# Changing a minibinder against an Rrf2 family regulator

The starting design is a 94-residue minibinder that lays its β-strands and loops across a largely helical surface of a bacterial Rrf2 family transcriptional regulator. All structures here are computed, and every effect on binding is a model's judgment of the interface, not a measurement.

Target sequence: MKLSKKSEYALRALSRLAAPGAPAQMSIQELADQEKIPKKFLEQVLLALKNAGILQSSRGKAGGYALQRPARDVTLGAILRAVDGPVMPLPCMNESSPVTCPECPTPENCWLRAVMSEVHYEVSTVMDRVNLSAIGKRAAHNRRSLPTPMYHI

Starting design: MPSLEHDGVKATVRVEREGKSRKATGSASIDGKPVDLDDTYIEGDYATQIFRNDDASLIVSYNLKTKKLRLELIPRDKEDEGINYAELDAEVVN

Folding the sequences together gives this model.
């Protein structure tokens, strides 16, 4: 499984909003600048997160985004589903748009679908145990804990 | 309607056709205290519901093929340990 650019940018932006001591609300420009994300692409990502009920926005002059829910209640799995939709290891596993394999007998009798359903279940449940509060804390710690970059001064 | 009762956890999963796809819903309680449905999805052979209250998160996964229910109960003070929780095997009550 390869993380999409949309999911990468979603996680990077959300890590800022979930960081300990973060402002309750951040503008799209602030998020784009801090994470070096193209603003127009970030707009699409943040809209997907809003439509999924992960973010809320204010229009008008404030123009910012905030978490709609406590960070501990937002999982990595929910974020990825919101941004990319369900990403299945086999096309027949996609519930909303199943693609029939030409050689497959039936999904109920397919050994490959059964095996890959167990693999996907394990991955999905791990992602559903990882919450955005833990992600935000780890990202914030990582930004402060790097060795002093004397060679970068 | 598939359901499970184990160690004070009760959970019910309902799977219904909605257009060309299926939708899963459900309800759950822990020691008689309700937990709210937070997320639900169907992926492959599994219908998964995530429930929460102030005390815990509960992941309920129903295998649409084998008809087995799996549970993961994550107390709020254990959420950072999430990978280490064991699956509960239980039979569906029809």
């Amino acid at each position: 499984m390869k993380l999409s650019k949309k999911s990468e940018y979603a996680l990077r932006a959300l890590s800022r909003l979930a960081a300990p001591g973060a402002p309750a609300q951040m503008s799209i420009q602030e998020l784009a600048d801090q994470e070096k994300i193209p603003k127009k692409f970030l707009e699409q990502v943040l809209l997907a997160l809003k439509n999924a009920g992960i973010l809320q926005s204010s229009r008008g002059k404030a123009g910012g985004y905030a978490l709609q829910r406590p960070a501990r209640d937002v999982t990595l799995g929910a974020i990825l589903r919101a941004v990319d939709g369900p990403v299945m290891p086999l096309p027949c596993m996609n519930e909303s748009s199943p693609v029939t394999c030409p050689e497959c007998p039936t999904p109920e009798n397919c050994w490959l679908r059964a095996v890959m359903s167990e693999v996907h279940y394990e991955v999905s449940t791990v992602m559903d145990r990882v919450n955005l509060s833990a992600i935000g804390k780890r990202a914030a710690h990582n930004r402060r804990s790097l060795p002093t970059p004397m060679y970068h001064i | 309607m598939p359901s499970l009762e184990h160690d004070g956890v009760k959970a019910t999963v309902r799977v219904e056709r909605e257009g060309k796809s299926r939708k899963a819903t459900g309800s759950a309680s822990i020691d008689g205290k309700p937990v709210d449905l937070d997320d639900t999805y169907i992926e492959g052979d599994y219908a998964t519901q995530i429930f929460r209250n102030d005390d815990a998160s509960l992941i309920v996964s129903y295998n649409l093929k084998t008809k087995k229910l799996r549970l993961e109960l994550i107390p709020r003070d254990k959420e950072d340990e999430g990978i280490n929780y064991a699956e509960l095997d239980a039979e569906v009550v029809n």

In the middle of the interface, binder Tyr41, Ile50 and Ile59 gather around target Asp128, while binder Tyr46, Ser61 and Arg70 meet target Tyr121. Salt bridges surround them, linking binder Arg22, Asp38, Asp39 and Glu72 to target Glu95, Arg69, Arg81 and Arg129, respectively.

Each variant changes the binder and is compared with the reference, the best design so far, from which it is built.

## Ile42Val and Glu87Tyr

Ile42Val with Glu87Tyr gives a better predicted binder than the start and becomes the reference. The shorter valine on strand 4 gives up contact with target Glu95, and position 87 on strand 8 has no lasting contact in either form. Elsewhere, binder Tyr41 gains contact with target Ser124, and binder Ile83 with target Val126. The binder may be settling differently against the helix, but neither change can be credited alone.

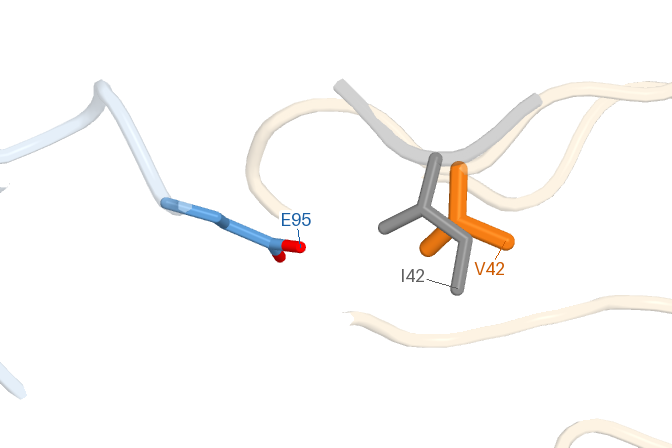
Ile42Val beside target Glu95, with the old side chain gray, the new one orange and target residues blue. Dashes in these pictures mark polar contacts in a single prediction; the text follows the consensus of the predictions, so the two can differ.

## Asp45Ser and Arg52Lys

With Asp45Ser and Arg52Lys, the modelled interaction gets weaker, so neither is kept. The loop serine still hydrogen bonds to target Ser117, and the lysine on strand 5 still rests against target Asp73. These similar contacts explain little, although removing a negative charge near target Arg113 could contribute.

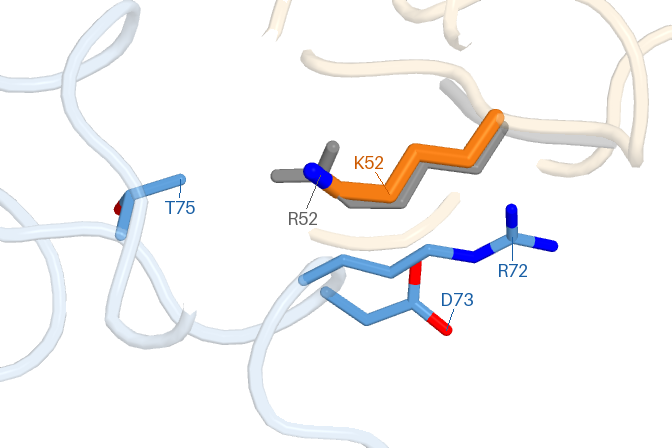
Arg52Lys with target Arg72, Asp73 and Thr75.

## Arg22Met and Ile59Val

The calculation strongly disfavors Arg22Met with Ile59Val, and the reference stays. Methionine on strand 3 cannot keep the salt bridge to target Glu95. Valine on strand 6, one carbon smaller than isoleucine, no longer reaches target Asp128, and binder Tyr41 loses its packing against target Ser124 and Asp128. Loosening this central cluster is a plausible cost.

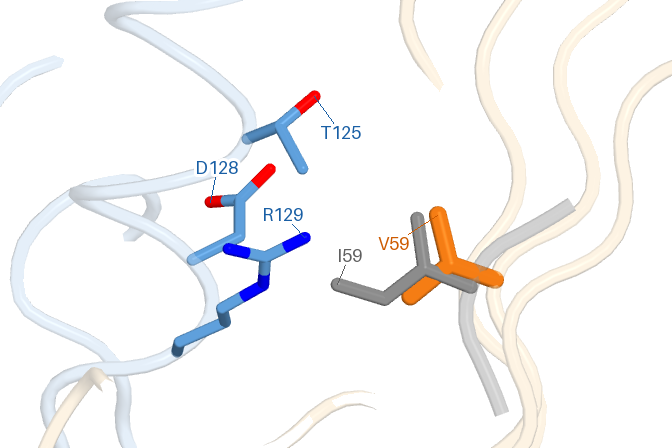
Ile59Val with target Thr125, Asp128 and Arg129.

## Ile59Val and Glu81Asp

Pairing Ile59Val with Glu81Asp yields a poorer predicted binder, which is set aside. Valine again loses target Asp128, and binder Ile74 comes away from target Arg129. In the binder's helix, position 81 trades contact with target Lys137 for a backbone hydrogen bond to target Arg138. The repeated loss suggests that position 59 needs isoleucine's reach, though valine is never tested alone.

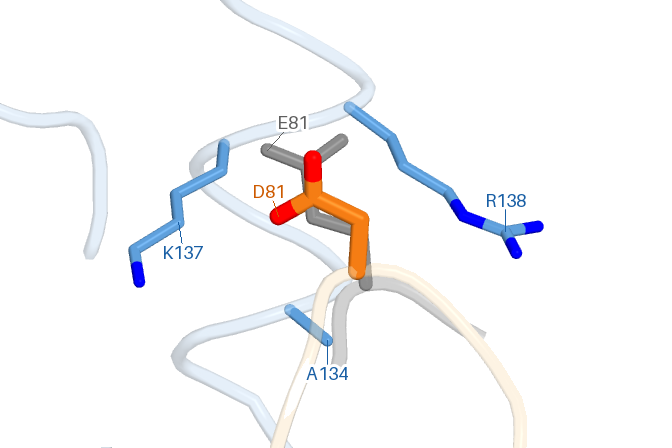
Glu81Asp with target Ala134, Lys137 and Arg138.

## Asp45Ser and Tyr46Met

Asp45Ser plus Tyr46Met makes a far poorer predicted binder and is dropped. In the reference, binder Asp45 holds target Ser117, and Tyr46 on strand 5 lies across target Ser117, Glu118 and Tyr121. The variant cannot be placed reliably, so its contacts are unknown. Flexible methionine may be a poor substitute for the broad aromatic ring.

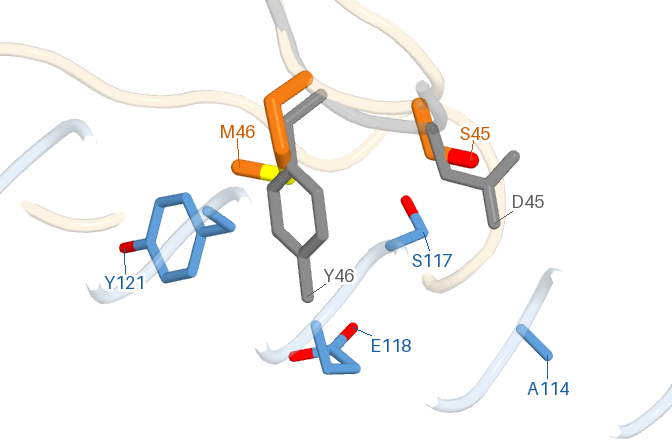
Tyr46Met and Asp45Ser with target Ala114, Ser117, Glu118 and Tyr121.

## Asp38Trp and Gly82Asp

Asp38Trp and Gly82Asp together weaken the modelled interaction, leaving the reference unchanged. Tryptophan on strand 4 leans on target Arg69 and Asp73 but forfeits the salt bridge to the former. Loop position 82 loses its faint contact with target Arg129 and Ala134. Either the bulky ring or the loss of glycine's backbone freedom could be responsible.

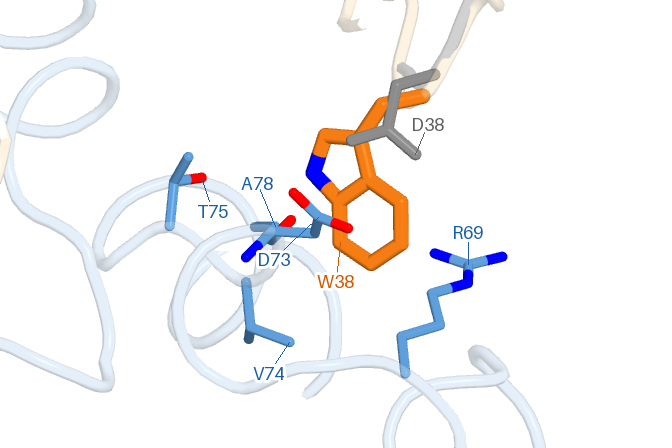
Asp38Trp with target Arg69, Asp73 and their neighbors.

## Ser61Tyr and Tyr85Asp

The variant carrying Ser61Tyr and Tyr85Asp is heavily disfavored by the calculation and is discarded. No dependable bound arrangement emerges. In the reference, the small Ser61 on strand 6 sits directly against target Tyr121, so a tyrosine may not fit. Binder Tyr85 has no persistent target contact, but replacing it could disturb its own loop.

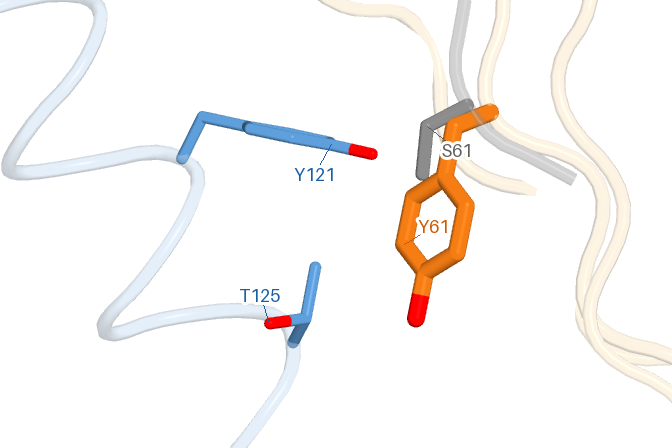
Ser61Tyr with target Tyr121 and Thr125.

## Glu72Lys and Glu79Met

The modelled interaction gets stronger with Glu72Lys and Glu79Met, and both enter the reference. Position 72 on strand 7 gives up a salt bridge to target Arg129, and the lysine instead lies along target Tyr121 and Thr125. Binder Tyr46 gains a hydrogen bond to target Glu118, while binder Arg70 gains a salt bridge to that glutamate and contact with target Tyr121. Position 79 only grazes target Arg72 and Asn131, before and after.

The contacts point toward the lysine without isolating it. Giving up a salt bridge can apparently pay when the surrounding side chains fit better.

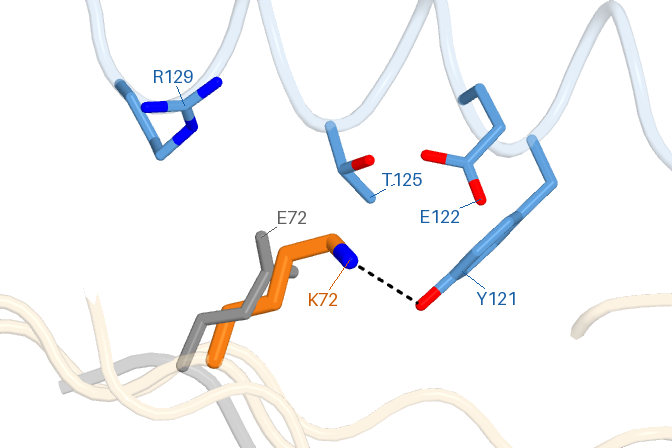
Glu72Lys with target Tyr121, Glu122, Thr125 and Arg129.

## Gly44Gln and Ser61Tyr

Combining Gly44Gln with Ser61Tyr produces a much poorer predicted binder, and neither is retained. Binder Gly44 normally sits in a loop skimming target Met88, Met93 and Ser117, but this variant has no trustworthy placement. Crowding of target Tyr121 by the new tyrosine would fit both Ser61Tyr results, and glutamine may also strain the loop.

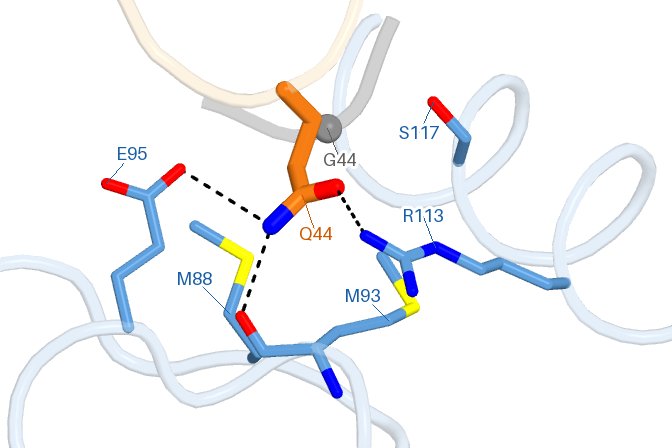
Gly44Gln with target Met88, Met93, Glu95, Arg113 and Ser117.

## Tyr41Leu and Met79Gln

Tyr41Leu with Met79Gln sharply weakens the modelled interaction, so the reference stands. The tyrosine on strand 4 spans target Arg81, Ser124 and Asp128 and hydrogen bonds to the last. Leucine, shorter and without a hydroxyl, keeps only target Arg81. A new backbone hydrogen bond from binder Gln79 to target Asn131 and renewed contacts with target Glu95 appear insufficient to compensate.

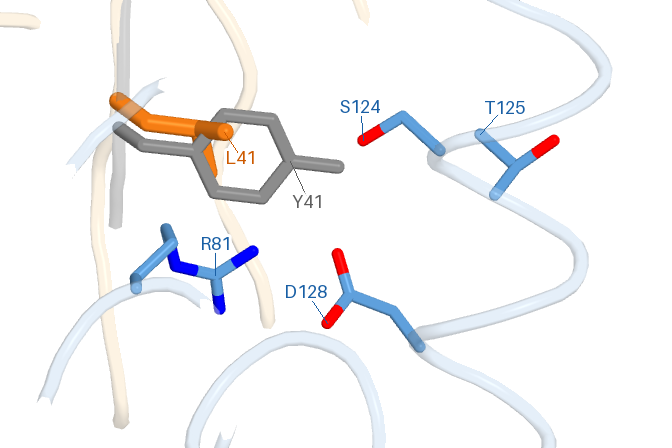
Tyr41Leu with target Arg81, Ser124, Thr125 and Asp128.

## Ile59Asp and Arg70Asn

A far poorer predicted binder results from Ile59Asp and Arg70Asn, and both are left behind. Arg70 on strand 7 forms salt bridges with target Glu118 and Glu122 and hydrogen bonds to target Tyr121, whereas asparagine merely touches that tyrosine. Aspartate at 59 replaces snug contact with target Asp128 by a glancing approach of like charges. Both changes seem ill suited to this acidic helix face.

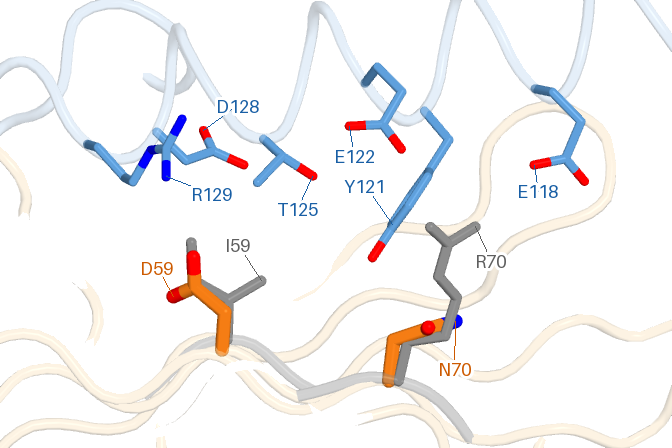
Arg70Asn and Ile59Asp with target Glu118, Tyr121, Glu122, Thr125, Asp128 and Arg129.

## Glu43Gln and Lys72Arg

Glu43Gln and Lys72Arg are strongly disfavored by the calculation and go no further. Glutamine on strand 4 stays beside target Met88 and His120 but loses the hydrogen bond to the histidine and the contact with target Pro86. The new arginine bonds to target Glu122 and Thr125, while binder Arg70 loses its own bridge to that glutamate. The two arginines may compete for one partner, showing how conservative changes might upset a network.

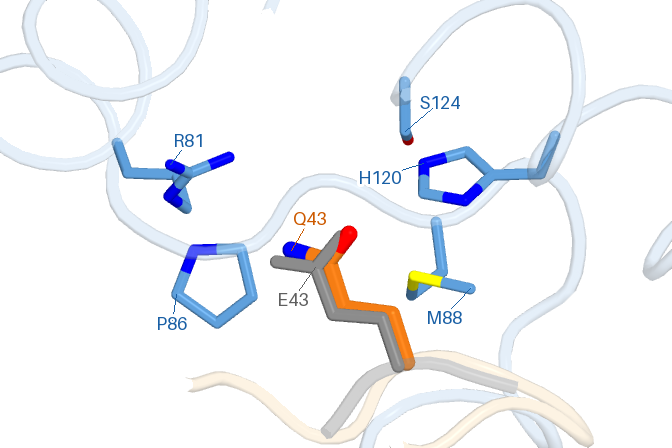
Glu43Gln with target Arg81, Pro86, Met88, His120 and Ser124.

## Ser3Thr and Asn84Ile

The calculation favors Ser3Thr with Asn84Ile, and this variant becomes the reference. Loop position 84, previously without a stable contact, now makes a backbone hydrogen bond to target Arg129. Isoleucine's side chain cannot hydrogen bond, so it may act by shaping the loop. Position 3 on strand 1 stays out of the interface, though an indirect contribution remains possible.

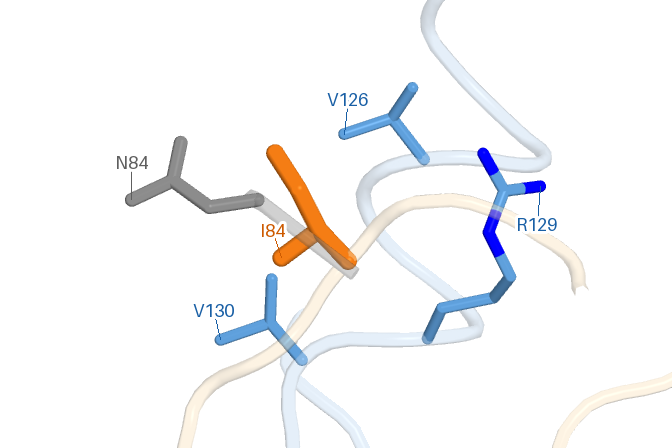
Asn84Ile with target Val126, Arg129 and Val130, with the old binder laid onto the new pose.

## Asp38Ser and Tyr62Leu

Asp38Ser and Tyr62Leu leave the modelled interaction about the same and are not adopted. Serine loses the salt bridge to target Arg69 and only brushes it, while position 62 on strand 6 engages the target in neither form. That bridge seems dispensable, so its loss alone probably does not explain the earlier Asp38Trp variant.

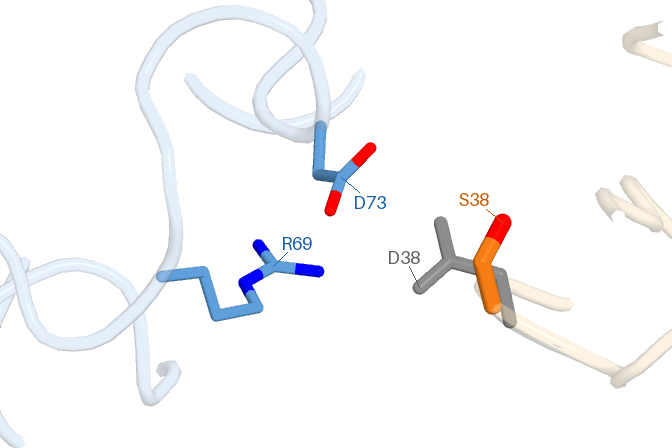
Asp38Ser with target Arg69 and Asp73.

## Ser29Thr and Gln49Leu

With Ser29Thr and Gln49Leu the design is a poorer predicted binder, and the reference holds. These positions, on strands 3 and 5, have no sustained target contact before or after, so the contacts do not explain the result.

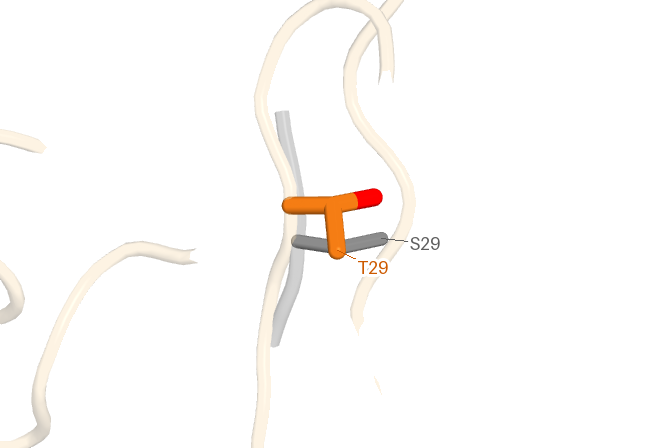
Ser29Thr, with no target residue close enough to be drawn.

## Lys20Asn and Arg22Leu

Predicted binding is essentially unchanged by Lys20Asn and Arg22Leu, which are not carried forward. Loop position 20 loses its light touch on target Glu95 and Ser96, and position 22 loses all its contacts with that glutamate. New contacts of binder Asp80 with target Lys137 and binder Ile84 with target Val130 may offset this. Arginine at 22 therefore looks replaceable in this setting.

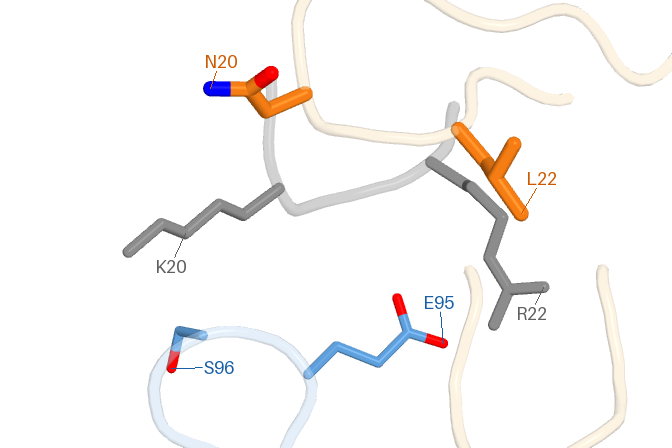
Arg22Leu and Lys20Asn with target Glu95 and Ser96.

## The resulting design and what the target wants

The best design carries Ser3Thr, Ile42Val, Glu72Lys, Glu79Met, Asn84Ile and Glu87Tyr. It is a far better predicted binder than the start, with a confidently modelled interface.

Final design: MPTLEHDGVKATVRVEREGKSRKATGSASIDGKPVDLDDTYVEGDYATQIFRNDDASLIVSYNLKTKKLRLKLIPRDKMDEGIIYAYLDAEVVN

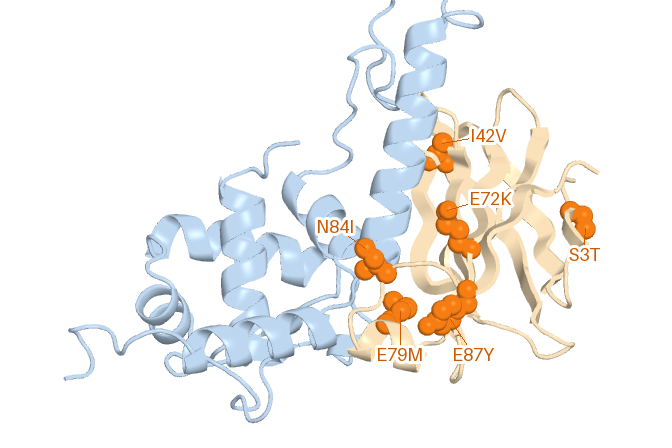
The whole final complex, with the target pale blue, the binder pale orange and the side chains that differ from the start as orange spheres.

Because the changes come in pairs, lessons about single positions are inferences. The predictions favor a binder that fits closely along the target helix from Ser117 to Arg129. On the binder, that means tyrosines at 41 and 46, which combine broad packing with hydrogen bonds to target Asp128 and Glu118, and isoleucine at 59 to reach target Asp128.

They also favor long, positive side chains on strand 7: arginine at 70 and lysine at 72 flank target Tyr121 and pair with the nearby glutamates. Binder Glu43 and Asp45 appear best left acidic, facing target His120 and Arg113, and isoleucine at 84 accompanies a backbone link to target Arg129.

The predictions argue against bulk at binder position 61, and possibly at glycines 44 and 82. They likewise disfavor variants that shorten 41, 59 or 70, remove the ring at 46, or put an acid at 59. The outlying salt bridges from binder positions 22 and 38 seem more negotiable than this central set of contacts.